The target is a rubrerythrin diiron-binding domain-containing protein from Anaerocolumna.

Target sequence: MKNTITDLLHKLLDLGYYLEKFYRHFRDNQDFALKNTAAILASEERKHIEIYRNIVKEVETKEEYPIEDELMGYVNYLLINMKQSLNNYGIITPGQLIAKAIDNENKQIFLLSQIIEMSSTAALPPYFHEILTFLLKEENNQLANLLPFNKLV

Starting minibinder sequence: MSIRLFLKIVEYRALRRSIKRAARELPSAVASVLADEEFDEDDDDEEEEVELSEEELAEKVRRAQELHNEIFRLRLLQALQ

Folding the sequences together gives this model.
Amino acid sequence: MKNTITDLLHKLLDLGYYLEKFYRHFRDNQDFALKNTAAILASEERKHIEIYRNIVKEVETKEEYPIEDELMGYVNYLLINMKQSLNNYGIITPGQLIAKAIDNENKQIFLLSQIIEMSSTAALPPYFHEILTFLLKEENNQLANLLPFNKLV
Amino acid sequence: MSIRLFLKIVEYRALRRSIKRAARELPSAVASVLADEEFDEDDDDEEEEVELSEEELAEKVRRAQELHNEIFRLRLLQALQ
């Protein structure tokens, strides 16, 4: 069974749910600063989830295009590593959570950049490149918002 | 909530209402602004649709994105204090 553009976008959406769940884990924490920081980060992931859901709905109205096995395999490899890195161990301060959020954003930017690079050698529709470029811009914007807080304890 | 943050949220909600009323075709940037469901309002669907030029809509979207970023950063600053 060949994977499609739609299948790839669903995997990116699934990552969004994992990220939101990761941040929501802190909602029962007694440290209000950590709890509130996590709630703000979870809200951003919820926004990104809705962006991805809207994109998937749009793409599902279009002709299916296969994704090369090499590309999908690499995407799956990166996604597995990202999901395995999502744990609450060692995060006890808001600064540590923000550092993890920045790490998460850098990994998402890398993932999207790799999909864009590897897709440029395939005969994929122009709208797919437009979607990936837009998503990369959104992730870079989020990183830019987080970076000023990275060195605050 | 600080007065600065409160006023930015008020402006952001007003822009989101204006964009929603004008949205007939949802390019990715408009969809991104409207996907921020935390700031949805109960009565959003009661407002009459309005016509905006592409340039006017783009400027409102640009300002909404700026406000979203400012609100996000102010909320983080407050949470870290």
């Amino acid at each position: 069974m060949k994977n499609t553009i739609t299948d790839l976008l669903h995997k990116l959406l699934d990552l969004g749910y994992y990220l939101e769940k990761f941040y929501r884990h802190f909602r029962d924490n007694q440290d209000f600063a950590l709890k509130n920081t996590a709630a703000i980060l979870a809200s951003e992931e919820r926004k990104h989830i809705e962006i991805y859901r809207n994109i998937v709905k749009e793409v599902e109205t279009k002709e299916e295009y296969p994704i090369e096995d090499e590309l999908m395999g690499y995407v799956n490899y990166l996604l597995i590593n990202m999901k395995q890195s999502l744990n609450n161990y060692g995060i006890i301060t808001p600064g540590q959570l923000i550092a993890k959020a920045i790490d998460n954003e850098n990994k998402q930017i890398f993932l999207l950049s790799q999909i864009i690079e590897m897709s440029s050698t395939a005969a994929l529709p122009p709208y797919f490149h437009e979607i990936l470029t837009f998503l990369l811009k959104e992730e870079n914007n989020q990183l830019a918002n987080l970076l000023p807080f990275n060195k605050l304890v | 909530m600080s007065i600065r943050l409160f006023l930015k949220i008020v402006e952001y909600r007003a822009l989101r209402r204006s964009i929603k009323r004008a949205a007939r075709e949802l390019p990715s940037a408009v969809a991104s602004v409207l996907a921020d469901e935390e700031f949805d309002e109960d009565d959003d669907d009661e407002e009459e649709e309005v016509e905006l030029s592409e340039e006017e809509l783009a400027e409102k979207v640009r300002r909404a994105q700026e406000l979203h970023n400012e609100i996000f950063r102010l909320r983080l600053l407050q949470a870290l204090q």

Every structure and every change in binding described here is computed, not measured.

## Mutant 1

Does the binder attach better after S28I+E38N+N69H?

Prediction: No, it attaches less well.

In the binder's second helix, Ile28 adds target Ile131 to the Phe134 contact that serine makes. Loop residue 38 keeps its hydrogen bond to target Ser43. In the third helix, however, Asn69 hydrogen-bonds to both Asn141 and Asn145 of the target, whereas histidine bonds only to Asn145. Binder Ser32 also loses its bond to target Glu138. These losses may outweigh the gains, and the starting design remains the baseline.

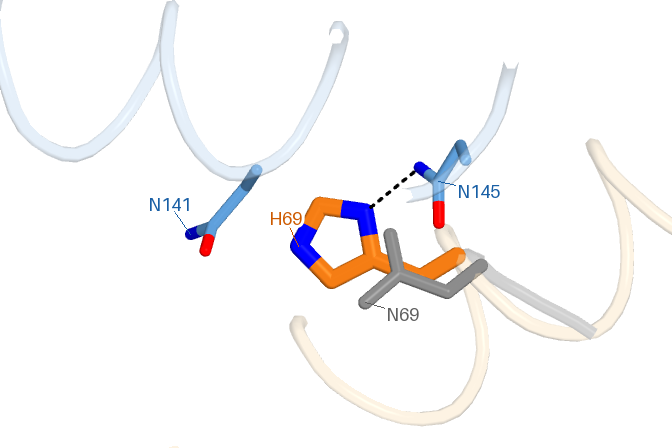
N69H beside target Asn141 and Asn145, with the old side chain gray, the new one orange and the target's residues blue. Throughout, dashed lines are the polar contacts of just the one model drawn; the description keeps to bonds found in a majority of the models.

## Mutant 2

What is the binding outcome of S28L?

Prediction: An improvement.

Binder Ser28 rests only against target Phe134, while leucine also reaches Ile55, Glu130 and Ile131. This patch is largely hydrophobic, so a longer nonpolar side chain probably buries surface that serine leaves uncovered. Binder Ala35 also gains contact with target Ile51. This mutant becomes the baseline.

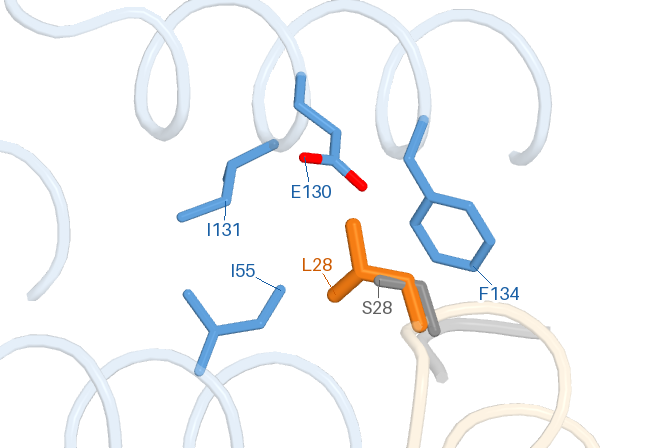
S28L with target Ile55, Glu130, Ile131 and Phe134.

## Mutant 3

How does D36N affect affinity for the target?

Prediction: Affinity decreases.

Asp36, in the loop after the binder's second helix, lies against target Lys47. Asparagine is similar in size but uncharged, and it only grazes the lysine. Losing the attraction between opposite charges is a plausible cause. The baseline stays.

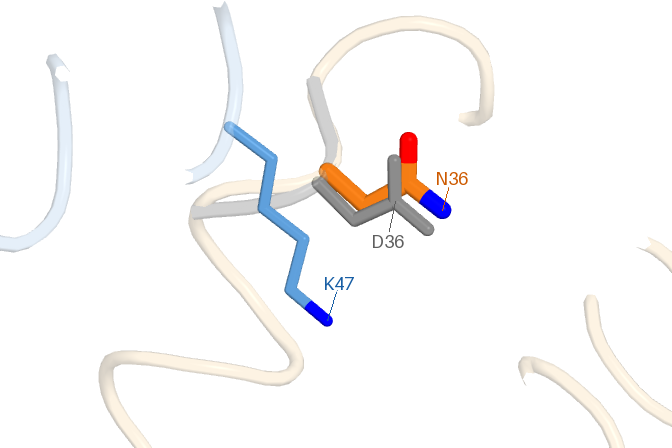
D36N with target Lys47.

## Mutant 4

What effect should we expect from A31E+F72W+A79L?

Prediction: Binding is expected to diminish greatly.

Phe72, in the binder's third helix, nestles among target Ile40, Leu41, Glu44, Asn145 and Leu146. Tryptophan loses Glu44, and neighbouring binder Leu76 loses target Ile40. Binder Leu79 adds contact with target Phe32, while binder residue 31 still only brushes target Asn54. The larger ring may fit poorly, though its effect is not isolated. None of the three is kept.

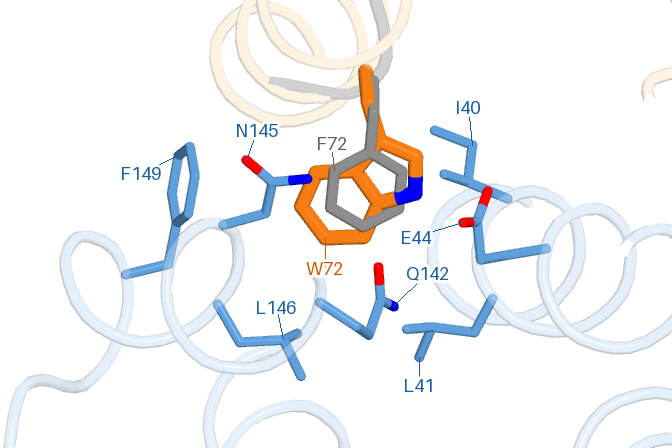
F72W among target residues including Ile40, Leu41, Glu44, Asn145 and Leu146.

## Mutant 5

What consequence does F72Y have for binding?

Prediction: Binding becomes weaker.

Tyrosine gives the binder a hydrogen bond to target Gln142, but the ring gives up target Leu41 and Leu146. A polar gain apparently cannot repay that lost hydrophobic packing. With the tryptophan result, this suggests a site well matched to phenylalanine, which the baseline keeps.

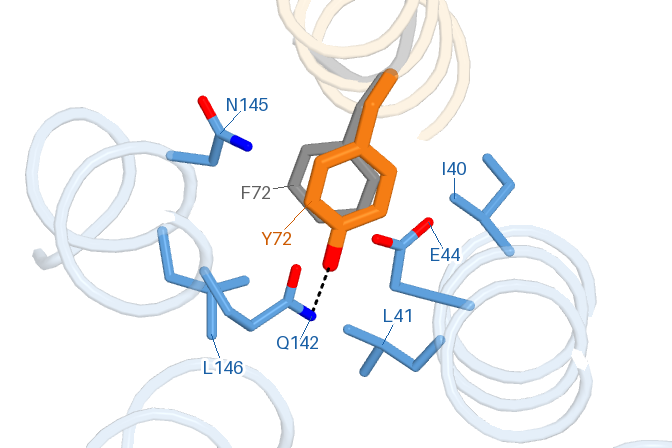
F72Y with target Ile40, Leu41, Glu44, Gln142, Asn145 and Leu146.

## Mutant 6

Does R73Q+L76V+A79M+L80F help the binder attach?

Prediction: No, it attaches less well.

All four lie in the binder's third helix. Met79 spreads from target Asn36 onto Phe32, Ala33 and Thr37, and Phe80 adds target Gly95. The shorter Val76 loses target Thr37, while Gln73 bonds to the backbone of target Asn145. More contact evidently need not mean a better fit, but no single mutation can be blamed. The baseline is unchanged.

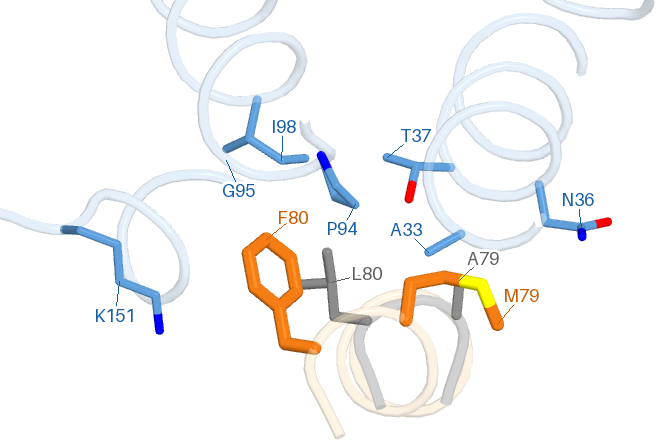
L80F and A79M with target residues including Ala33, Asn36, Thr37, Pro94, Gly95 and Ile98.

## Mutant 7

What is the outcome of N69D?

Prediction: A reduction in binding.

Binder Asp69 keeps the hydrogen bonds to target Asn141 and Asn145, so the contacts do not explain the drop. One possibility is that a charge is costlier to withdraw from water than a neutral amide. Asn69 stays.

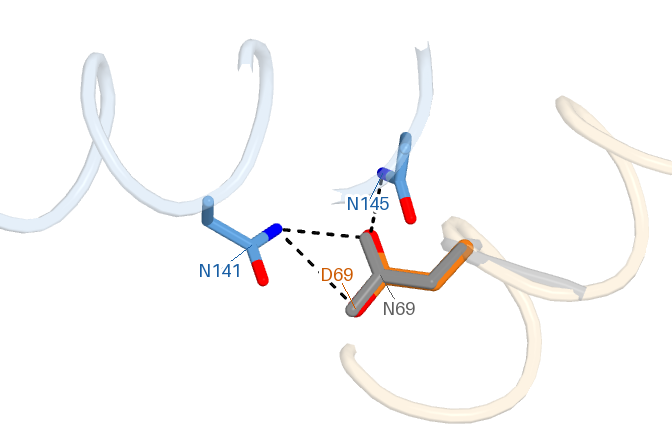
N69D with target Asn141 and Asn145.

## Mutant 8

What does S32V do to affinity?

Prediction: Affinity decreases.

In the binder's second helix, Ser32 sits against target Ile51 and Phe134. Valine keeps both and touches Glu138, but has no hydroxyl to offer that carboxylate. Nearby, binder Leu28 loses target Glu130. The site may prefer something small and polar, and the baseline retains serine.

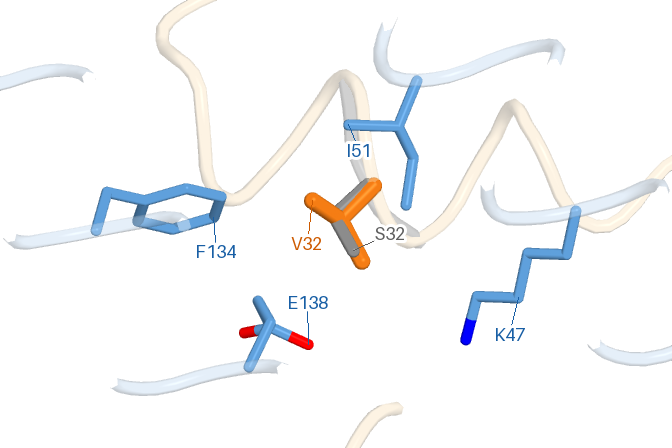
S32V with target Lys47, Ile51, Phe134 and Glu138.

## Mutant 9

What is the expected effect of A31Q+E37K+E59A?

Prediction: It is expected to enhance binding.

Binder Glu37, in the loop, holds a negative charge close to target Glu50. Lysine keeps the contact and removes that repulsion. Binder Gln31 only skims target Asn54 and Ile55, and binder residue 59 has no lasting contact in either form. The charge reversal is the likeliest explanation, although it is not tested alone. All three enter the baseline.

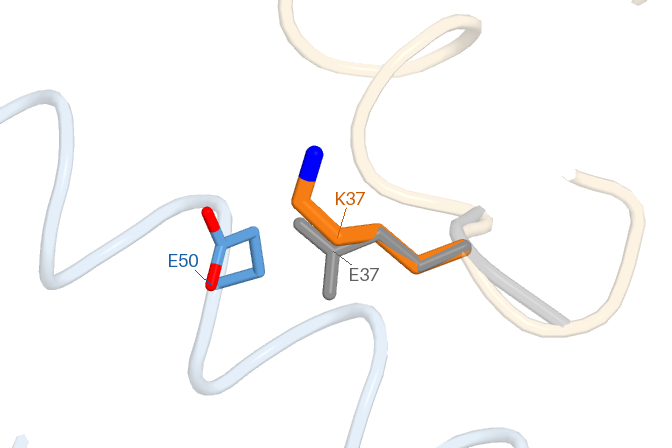
E37K with target Glu50.

## Mutant 10

What follows for binding from L28M+A35Q+R73M?

Prediction: Binding becomes weaker.

Binder Met28 misses target Ile55, which leucine reaches, while binder Gln35 keeps alanine's partners, target Glu50 and Ile51. Binder Met73 adds target Pro148 but cannot make arginine's hydrogen bond to Asn145. Binder Ser32 also loses its hold on target Ile51, Phe134 and Glu138. A new bond from binder Gln31 to target Asn54 apparently does not compensate. The baseline stands.

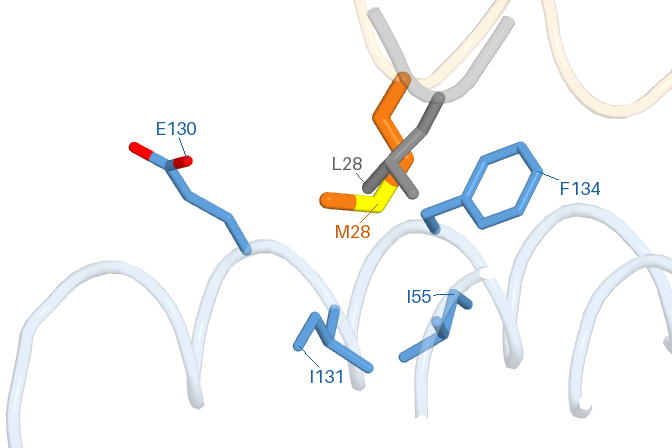
L28M with target Ile55, Glu130, Ile131 and Phe134.

## Mutant 11

Does the binder attach better after S18E?

Prediction: No, about as before.

Position 18 lies in the binder's first helix, and neither serine nor glutamate makes steady contact with the target. The added charge probably has little to act on. It is not carried forward.

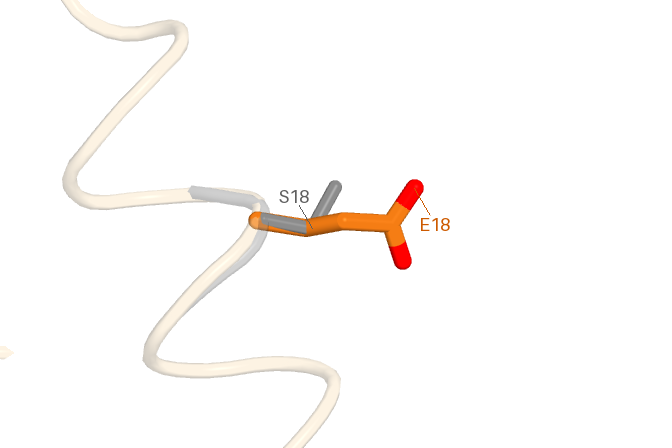
S18E, with no target residue close enough to be drawn.

## Mutant 12

What is the binding outcome of L77Q?

Prediction: No meaningful shift.

Leu77, near the end of the binder's third helix, leans on target Phe149, and glutamine does the same. This contact seems not to require a fully nonpolar side chain. The baseline keeps leucine.

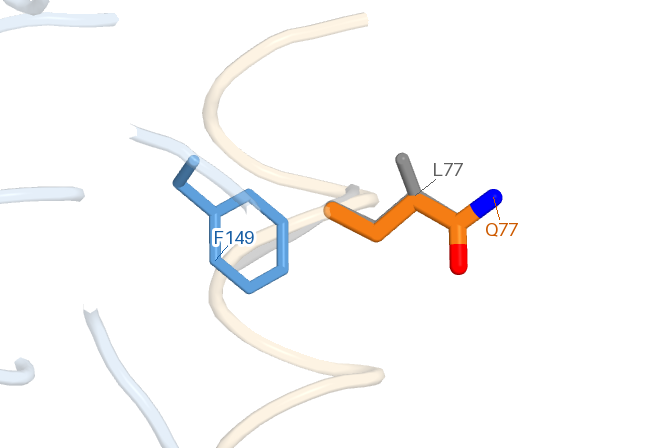
L77Q with target Phe149.

## Mutant 13

How does affinity respond to A29S+L76W+L77Q+L80E?

Prediction: Affinity decreases sharply.

The binder adopts a different pose, in which none of the four positions keeps steady contact. In the baseline, binder Ala29 merely grazes target Phe134, but binder Leu76 meets target Thr37 and Phe149, and Leu80 covers target Pro94, Ile98 and Phe149. Since L77Q alone is tolerated, suspicion falls on the bulky Trp76 and on the charged Glu80 facing a hydrophobic patch. The mutant is set aside.

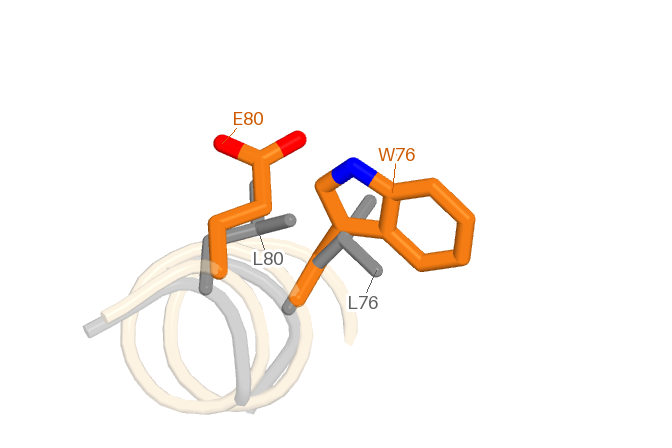
L80E and L76W, with the old binder laid onto the new pose and no target residue close enough to be drawn.

## Mutant 14

What should A79S do to binding?

Prediction: It is expected to diminish binding.

Like alanine, binder Ser79 rests on target Asn36, and it adds a hydrogen bond to target Thr37. The contacts therefore do not account for the loss. Serine's lower preference for helices might contribute. Ala79 stays.

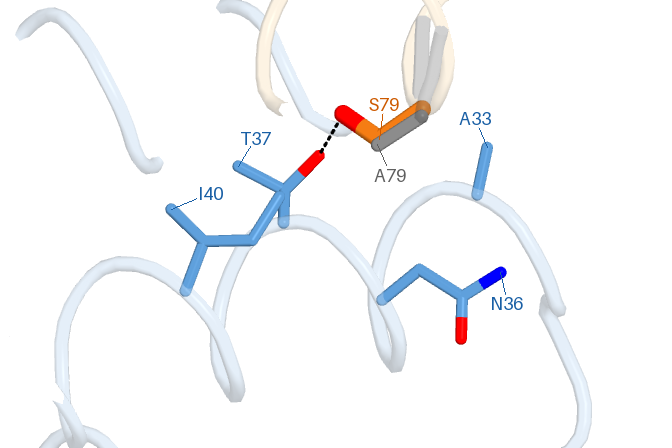
A79S with target Ala33, Asn36, Thr37 and Ile40.

## Mutant 15

What consequence does D36N have now that the binder carries Lys37?

Prediction: Binding becomes weaker.

This time the binder's asparagine stays against target Lys47, but binder Ser32 loses target Ile51 and binder Glu38 loses its bond to target Ser43. The same outcome in two backgrounds suggests that the negative charge matters beyond mere contact. Asp36 remains in the baseline.

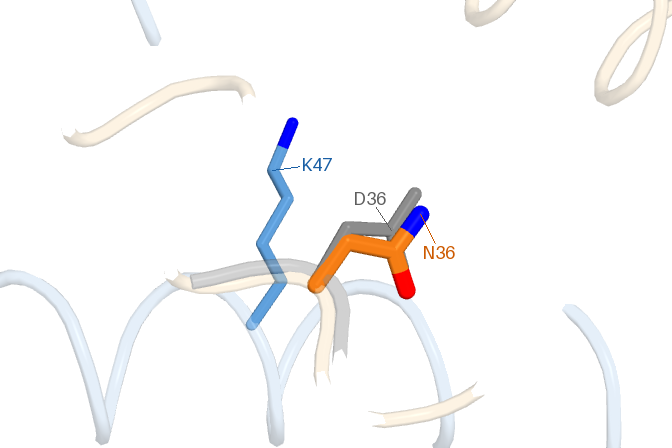
D36N with target Lys47.

## Mutant 16

Does I3E+D42P+D43G+V50I make the binder attach better?

Prediction: Yes, it attaches better.

Position 3 is in the binder's first helix, and the others are in its long loop. None has steady contact with the target before or after, so the contacts offer no explanation. An indirect effect on the binder's shape or charge is possible. All four join the baseline.

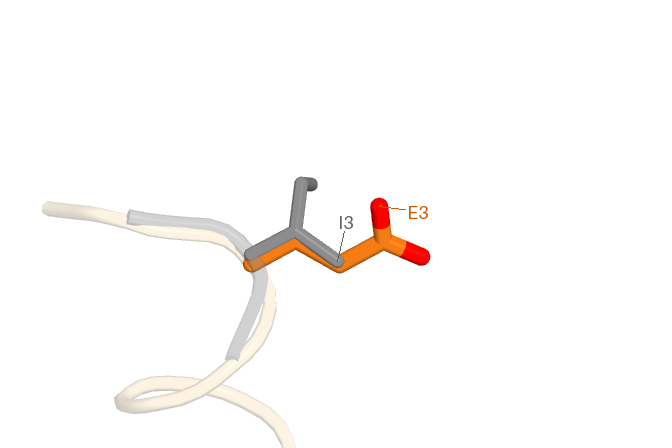
I3E, with no target residue close enough to be drawn.

## Mutant 17

What is the outcome of P42D+G43D+L77Q?

Prediction: No meaningful shift in binding.

The binder's restored loop aspartates make no steady target contact, and its Gln77 again lies on target Phe149. Target Ile98 trades binder Leu80 for Leu76. Because L77Q alone has little effect, Pro42 and Gly43 seem dispensable, which points tentatively to I3E or V50I for the preceding gain. The baseline does not change.

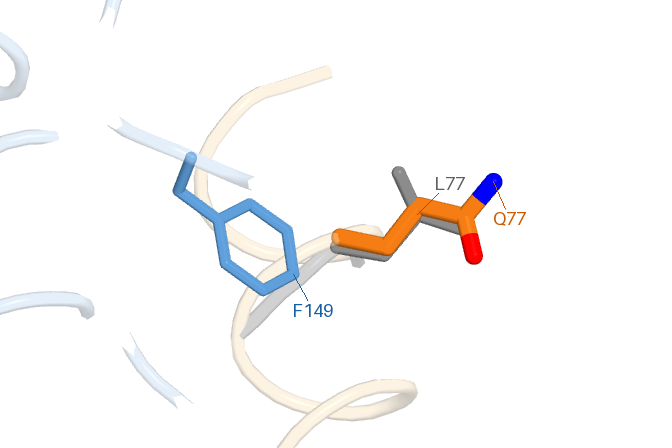
L77Q with target Phe149.

## Mutant 18

What is the effect of A35W+D36Q+F72K+L80V on affinity?

Prediction: Affinity falls steeply.

Binder Lys72 forms a salt bridge with target Glu44 but abandons phenylalanine's other partners, and binder His68 loses its bond to that glutamate. Binder Val80 reaches only target Pro94. Binder Gln36 leaves target Lys47, and Trp35 trades target Glu50 for Asn54 and Ile55. The lost hydrophobic packing probably outweighs the new charge pairing, though the causes cannot be separated. Nothing is kept.

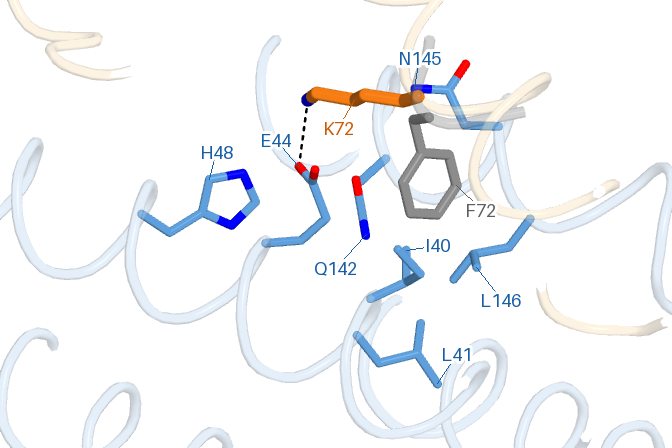
F72K among target residues including Ile40, Leu41, Glu44, Asn145 and Leu146.

## Mutant 19

What do we expect from A29T+A35I+N69V+L76A?

Prediction: Binding is expected to diminish greatly.

No reliable pose emerges, so we can reason only from the old contacts. Binder Val69 cannot hydrogen-bond to target Asn141 and Asn145, and Ala76 is probably too short to span target Thr37, Ile40 and Phe149. Binder Thr29 and Ile35 add branched bulk near target Phe134 and Ile51, respectively. Any of these could contribute. The baseline stays.

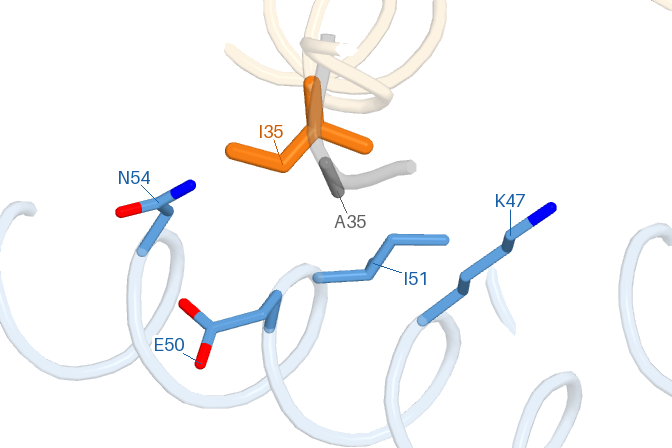
A35I with target Lys47, Glu50, Ile51 and Asn54.

## The final design

The best design is mutant 16, carrying I3E+S28L+A31Q+E37K+D42P+D43G+V50I+E59A. It is predicted to bind far better than the starting design, and its interface is modelled with confidence.

Final sequence: MSERLFLKIVEYRALRRSIKRAARELPLAVQSVLADKEFDEPGDDEEEEIELSEEELAAKVRRAQELHNEIFRLRLLQALQ

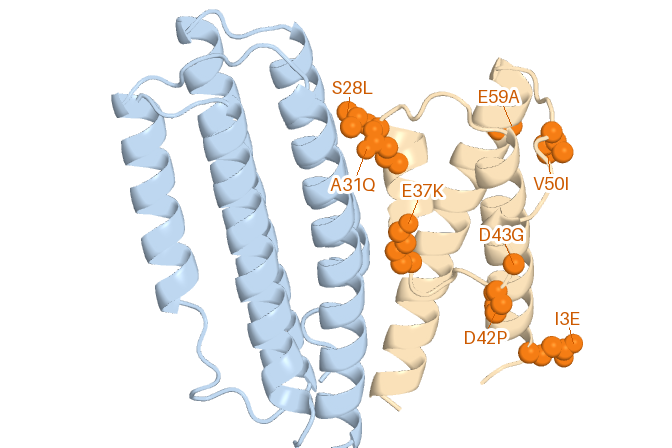
The final complex, with the target pale blue, the binder pale orange and the side chains that differ from the start as orange spheres.

So what does this target want from a binder? The predictions favor hydrophobic anchors of the right size. Binder Leu28 covers the patch around target Ile55, Ile131 and Phe134, and S28L is the only mutation that improves predicted binding when tested alone. Binder Phe72 fits among target Ile40, Leu41 and Leu146. Binder Leu76 and Leu80 extend the packing across target Thr37, Pro94, Ile98 and Phe149, though changes to these two are tested only in combinations.

Around those anchors, the predictions favor matched polar groups. Binder Ser32 bonds to target Glu138, His68 to target Glu44 and Lys47, Asn69 to target Asn141 and Asn145, and Arg73 to target Asn145. In the binder's loop, a negative residue at 36 suits target Lys47, and a lysine at 37 probably suits target Glu50. Alanine fares best of the residues tried at binder positions 35 and 79, while 18 and 77 tolerate the changes tested.

The predictions argue against enlarging or adding polarity to binder residue 72, putting a negative charge at 69, neutralizing 36, and replacing Ser32 with valine. Above all, they discourage giving up well-fitted hydrophobic packing for an extra hydrogen bond or salt bridge.